Shaping a nanobody against zebrafish WDR83

A protein surface rich in charged loops is hard to grip. Its polar groups are comfortable in water, and a binder that covers them must replace the hydrogen bonds they lose while fitting the nonpolar patches in between. This site on WD repeat domain-containing protein 83 (wdr83) from Danio rerio posed that problem for a series of nanobody variants. All structures and binding outcomes here, however believable, were computed rather than measured.

Target sequence: MAFPQPRPQAPQLPQHLWRTVDCQQGAVRAVRFNADGNYLLTCGSDKSLKLWSVSRGTLLKTYSGHGYEVLDADGSYDNSQLCSCSSDKTVILWDVASGQVTRKLRGHAGKVNCVQFNEEATVMLSGSIDGTVRCWDTRSRRMEPIQILDESQDGISSLKVSEHELLTGSVDGRVRRYDLRMGQLQVDYIGSPITCVCFSRDGQCTLSSSLDSTVRLLDKSTGEMLGEYSGHVNKGYKLDCCLTDKDTHVLSCSEDGHVYYWDLVEGSLTLKLPVGKAVVQSLSFHPTEPRLLTSMEGRVQVWGAEPEDAAENES

Starting nanobody: QVQLVETGGGLVQPGGSLRLSCTASGFTFRTYLMSWVRQAPGKGLEWLSGISSGHSETYYADSVKGRFTISRDNAKNTLYLQMNSLQPDDTAVYFCARLPETWHQFYGSFDYWGQGTQVTVSS

Computed backbone of the complex, before any changes:
Amino acid sequence: MAFPQPRPQAPQLPQHLWRTVDCQQGAVRAVRFNADGNYLLTCGSDKSLKLWSVSRGTLLKTYSGHGYEVLDADGSYDNSQLCSCSSDKTVILWDVASGQVTRKLRGHAGKVNCVQFNEEATVMLSGSIDGTVRCWDTRSRRMEPIQILDESQDGISSLKVSEHELLTGSVDGRVRRYDLRMGQLQVDYIGSPITCVCFSRDGQCTLSSSLDSTVRLLDKSTGEMLGEYSGHVNKGYKLDCCLTDKDTHVLSCSEDGHVYYWDLVEGSLTLKLPVGKAVVQSLSFHPTEPRLLTSMEGRVQVWGAEPEDAAENES
Amino acid sequence: QVQLVETGGGLVQPGGSLRLSCTASGFTFRTYLMSWVRQAPGKGLEWLSGISSGHSETYYADSVKGRFTISRDNAKNTLYLQMNSLQPDDTAVYFCARLPETWHQFYGSFDYWGQGTQVTVSS
């Protein structure tokens, strides 16, 4: 007579392996969810970019056009375009459906380490070992950047765009936050080469990882350090860090084959997730669900908060 | 064609100093991480020092920290190693080396290195 009761608890962190994808791309340098989290992108050392269905684990399309390793990629909010960057010193804009190159953008003097669309996909931003960030108009047929940011004293390792702000991480040990509307710049000195930067989901904090094997959380407006997370190994690789879908935990890749989870507020280690025996080079957290992507060598794994095969009587 | 040419080696007395130079050509020098390595007679390669592409970060092996200084001049495509307080066990062939592609802190396989320059420390 009574309705079935919900279970009294639910898992909160992705720690259960759902799927392993052998990408056949050599080493996977970066793995990324698309904006809605239904698709994932894999950046191959074999020069390919691939698009996959997360739920099915199936290859949807291969994008060929880079001359060397693909180092990063991003999807537009409407799933109509992709951008990618490579050791070939180029940024490519792709049409998703056709697989065709819309633009192949040159100008960087070295490897392009990171690329992202702005929210409206009217601009692509790319960061390079040459120490510049370049802004490209996606709607124009012009092949020159509309802006070049050259404040960094060494290579750019990571960038993220949120609203009108650009966050960059540099080998020079600085995190820079640009207000793209007002032309203002805020600099936070970390003191060790930066490998990854991101915004918190609520937009009030920045997170950075660096080659001193430390992840740091800063107050965006003041630059005050709010948290410091260590115990992992990050000494020689461009490793990813992120926050969970609800800003409860900090994650980092590690050279020891694990993904580390720390409680955001307490700073205590919550989980040391064993991914494998090699460097975990990249991770991506789902925009709204407790689901994680990891890359290790040529393998991508999808992790969920509950065991997939332990679901109750429902599929 | 990638070329790296080391100069500045020679004979020096214990406690002396030398400055090594490495001239690079055939690639965009300023976008590559660079290192110095050495090989003593009958021994394997020993990594000594590394420098980031923009020269903001420098790294040293414990055996040379405080005595050696790595630097670069990207306008002249030249890498340097200033060696102070030299001792007989610093006797080796010194090579400059280019790292190929990774964020390694100057560890791992090098893709190109020069012919080397001999440094001999003896009284």

Residues are numbered sequentially along each chain, without an antibody numbering scheme. Each trial applied one or more swaps to the template, the best design up to that point.

The first trial was L33W in the binder's CDR1 loop, where leucine only grazed target I129. The variant scored far above the start and became the template. W33 rested against target V171, while binder W103 lost its contact with target Y237. The larger ring probably covered a nonpolar patch that leucine could not reach.

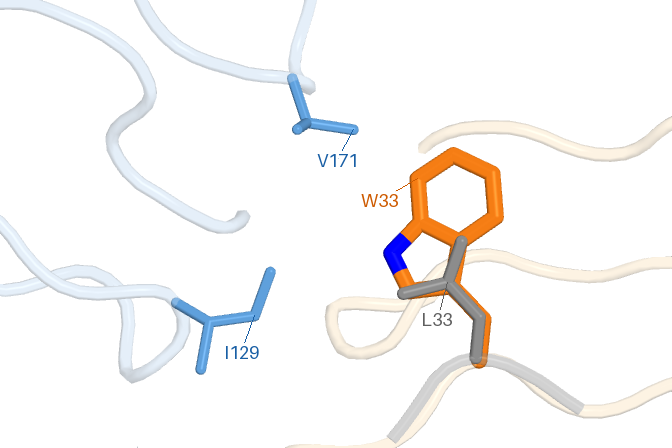
L33W beside target I129 and V171, with the old side chain gray, the new one orange and target residues blue. These views use one predicted model apiece and draw its polar contacts as dashes; the text follows the consensus of the predictions, so the two can differ.

In CDR2, H55F replaced a histidine that lightly brushed target D154. It scored slightly below the template. The backbone of F55 hydrogen-bonded to D154, and binder R30, S56 and H104 gained bonds to the target's backbone, so the contacts did not explain the dip.

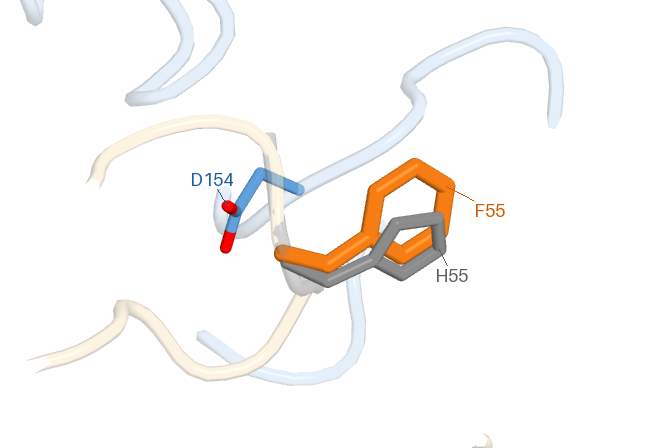
H55F with target D154.

Y107H changed a CDR3 tyrosine in marginal contact with target K235. The two designs scored about level, and tyrosine stayed. H107 found no lasting partner, and new contacts from binder W33 and S53 to target I129 brought no net gain. Position 107 seemed peripheral.

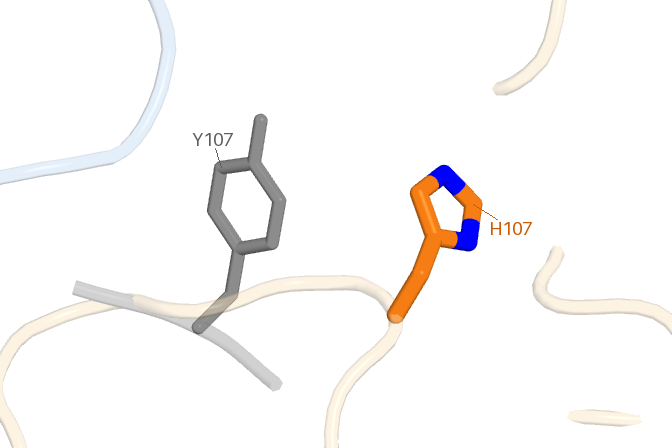
Y107H, with the old binder laid onto the new pose and no target residue near enough to draw.

Next, S52A removed the hydroxyl from a CDR2 serine that hydrogen-bonded to target D154. This variant scored far below the template, and it could not be placed reliably on the target. A covered carboxylate needs hydrogen-bond donors in place of water, and S52 likely supplied an important one.

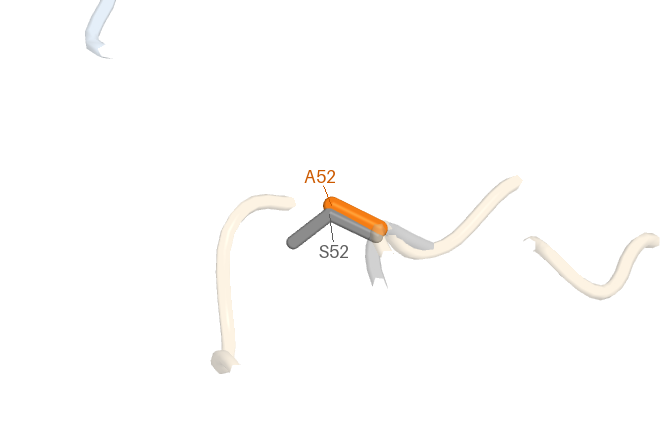
S52A, with the old binder overlaid on the new pose and no target residue within drawing range.

H55N put a small amide in place of the histidine skimming target D154. It probably scored below the template and was set aside. N55 touched D154 just as faintly. Elsewhere, binder E101 paired with target R29 but approached the like-charged E69, binder W103 reached target P193, and binder H104 left target Y237. These mixed shifts offered no clear cause.

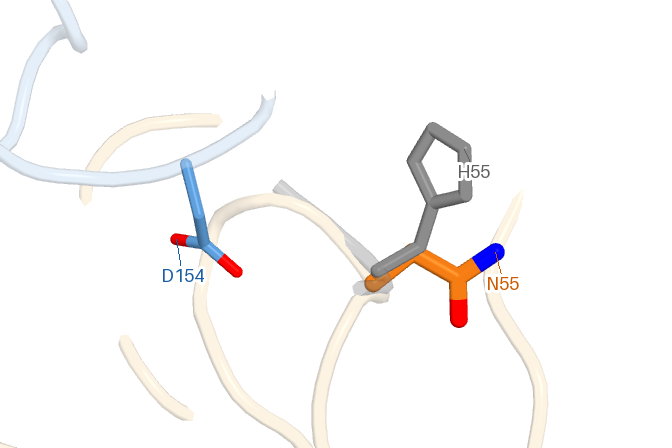
H55N with target D154.

H55G removed that same histidine side chain from the edge of target D154 altogether. The result scored above the template, and G55 was carried forward with W33. Its backbone hydrogen-bonded to D154, and binder R30 bonded to the backbone of target D130. Both bonds had also appeared with phenylalanine, so the likelier explanation was glycine's backbone freedom, which may have eased the turn around the aspartate.

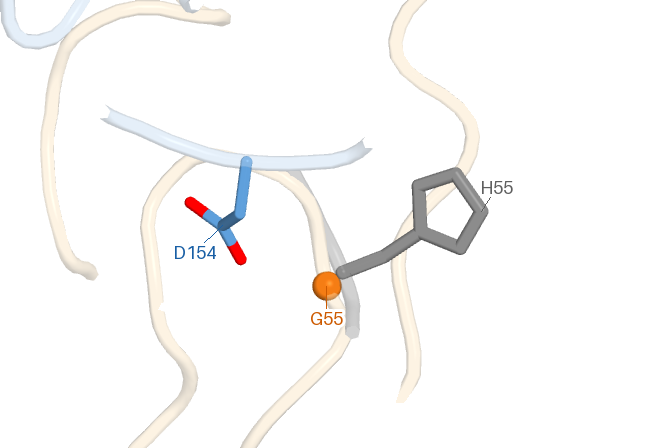
H55G with target D154.

Further along CDR2, E57Y replaced a glutamate lying against target P193. Tyrosine scored above glutamate and joined the template. Y57 kept the P193 contact and extended to target L211, although binder R30 lost its bond to target D130. Proline and leucine offer a charge nothing to pair with, so an aromatic ring plausibly suited them better.

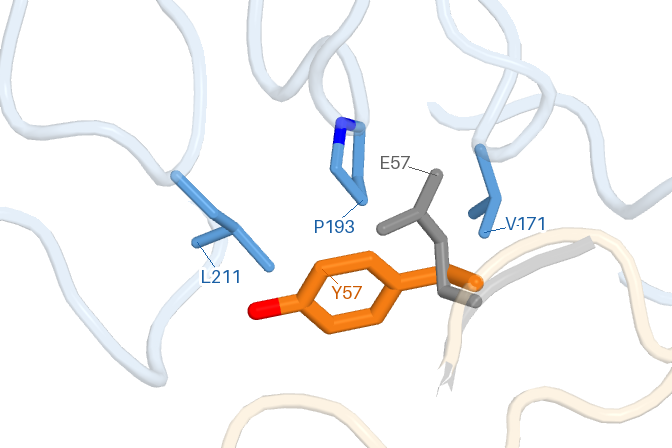
E57Y among target V171, P193 and L211.

W103Y shrank a CDR3 tryptophan that spread across target S157, V171, T195, L211, Y237 and K238. It scored about even with the template, which was retained. Y103 gave up that packing and made a backbone hydrogen bond to target K111, while binder E101, T102 and H104 gained contacts with target K111, Y68 and Q281, respectively. The loop apparently had a comparable alternative arrangement.

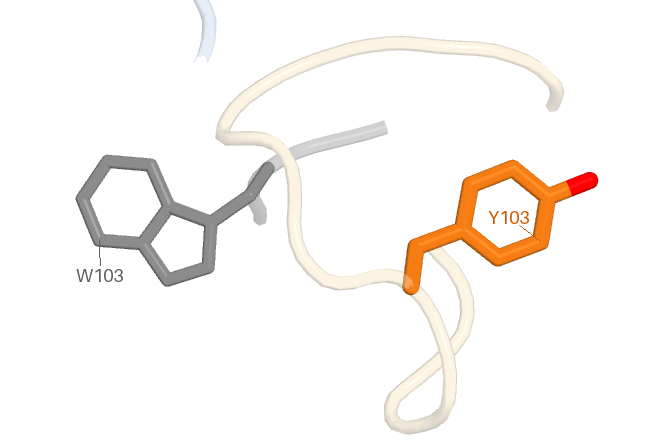
W103Y, with the old binder laid onto the new pose and no target residue close enough to show.

The double swap S56Y/W103H changed the same broadly packed tryptophan, along with a serine that hydrogen-bonded to target D154 and lay against both it and D172. The score was essentially unchanged, and neither swap was kept. Y56 preserved the packing and the backbone bond, but its side chain bonded to target Q153 instead of D154. H103, like Y103, traded its packing for a backbone bond to target K111. The swaps may each have been neutral, or may have offset each other.

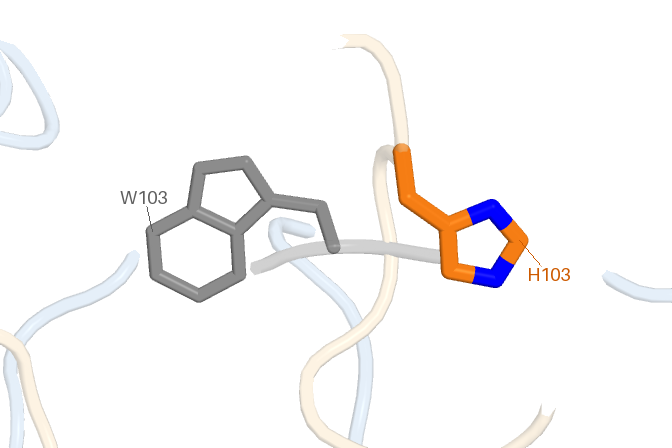
W103H, with the old binder overlaid on the new pose and no target residue near enough to draw.

Y57R/E101Y replaced the tyrosine covering target P193 and L211, plus a CDR3 glutamate that formed a salt bridge with target R29 while sitting near target E69. The pair scored far below the template, and no dependable binding arrangement emerged. Putting a charge on the nonpolar patch, losing the salt bridge, or both could have been responsible.

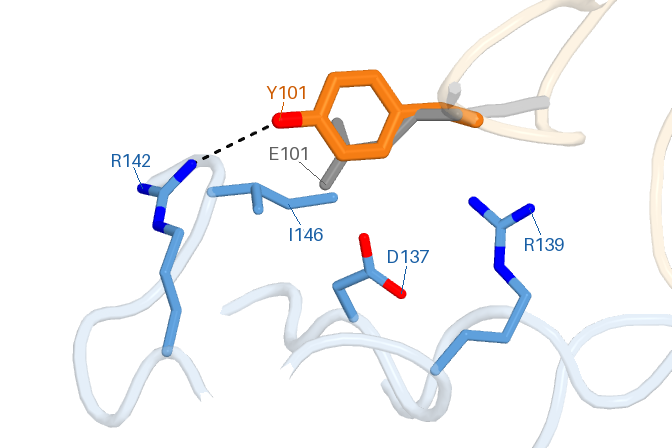
E101Y, with the old binder laid onto the new pose, near target D137, R139, R142 and I146.

In S56T/F106P, the serine bonded to target D154 gained a methyl group, and a CDR3 phenylalanine with no stable target contact became proline. This combination scored above the template and replaced it. T56 kept the serine's contacts and added packing against target Q153. P106 settled on target G236 and Y237, and binder P100 gained a backbone bond to target K111. Closer packing or a stiffer CDR3 may have helped, but neither swap was tested alone.

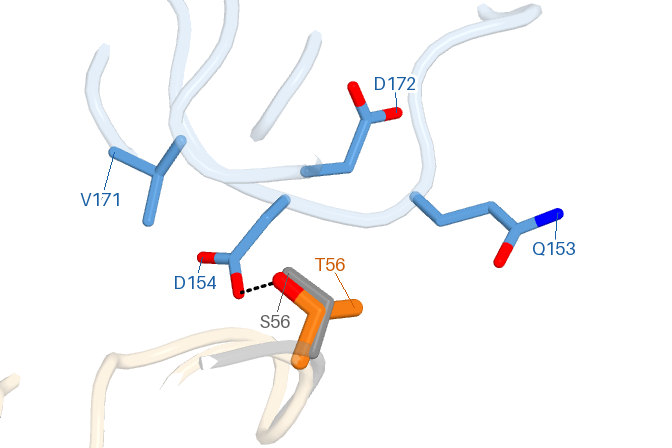
S56T with target Q153, D154, V171 and D172.

R30H/P106Y exchanged that proline on target G236 and Y237, together with a CDR1 arginine that just reached target A109 and D130. The variant scored below the template. H30 remained as marginal as the arginine, while Y106 lay against target L211, K235 and G236. Binder Q105 gained hydrogen bonds, but P100 lost its bond to target K111 and W103 lost touch with target L211. CDR3 may have shifted unfavorably, though a cost at position 30 could not be excluded.

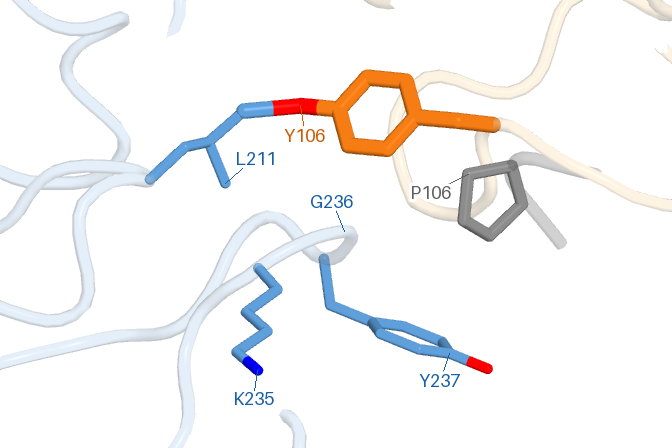
P106Y with target L211, K235, G236 and Y237.

R30I/S53W altered the same loosely engaged arginine and a serine that touched target I129 and hydrogen-bonded to target D154. Its score fell far below the template's. I30 made no consistent contact. W53 pressed against target I129, G155 and V171 without bonding to D154, and binder T31 slid from target A109, G110 and D130 to I129. The bulky ring may have cost a useful bond and displaced CDR1, although the two swaps were not separated.

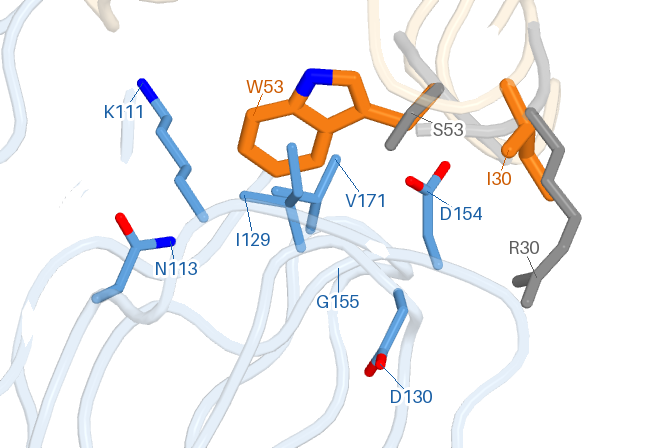
S53W and R30I with target K111, N113, I129, D130, D154, G155 and V171.

E101R reversed the charge of the glutamate that sat close to the negative target E69. It scored far below the template, with no trustworthy placement on the target. Relieving that repulsion might look attractive, but the site also held the positive R29 and K111, both partners of E101 in earlier variants. Arginine may have been repelled by them or simply been too large.

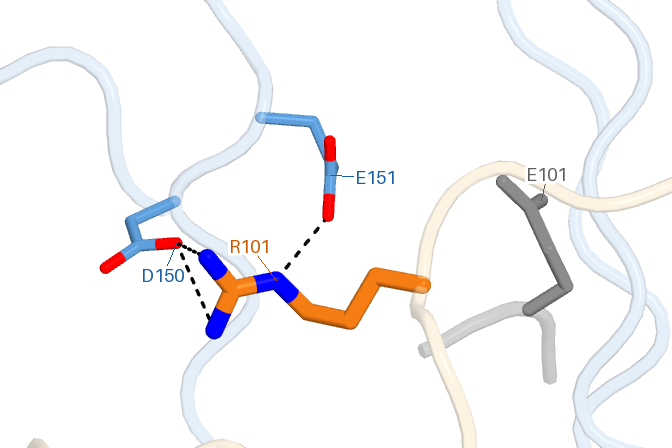
E101R, with the old binder overlaid on the new pose, near target D150 and E151.

The best design overall was L33W/H55G/S56T/E57Y/F106P, which scored far above the start and had a confidently predicted interface.

Final nanobody: QVQLVETGGGLVQPGGSLRLSCTASGFTFRTYWMSWVRQAPGKGLEWLSGISSGGTYTYYADSVKGRFTISRDNAKNTLYLQMNSLQPDDTAVYFCARLPETWHQPYGSFDYWGQGTQVTVSS

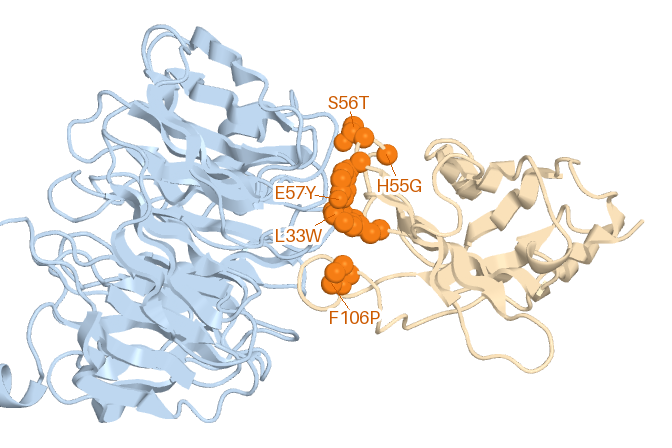
The whole final complex, with the target pale blue, the binder pale orange and side chains that differ from the start as orange spheres.

The predictions favored a compact CDR2 wrapped around target D154, with serines at binder positions 52 and 53, glycine at 55 and threonine at 56 contributing hydroxyl or backbone hydrogen bonds. Beside this polar core, they favored aromatic rings on nonpolar patches: W33 on target V171, and Y57 on target P193 and L211. In CDR3 they favored keeping E101 and placing P106, whose gain came jointly with T56, against target G236 and Y237. Position 103 packed widely as tryptophan yet tolerated a smaller ring. The changes to avoid for predicted binding were removing the hydroxyl at 52 and putting arginine at 101, with paired swaps also casting suspicion on bulk at 53, arginine at 57 and tyrosine at 101 or 106.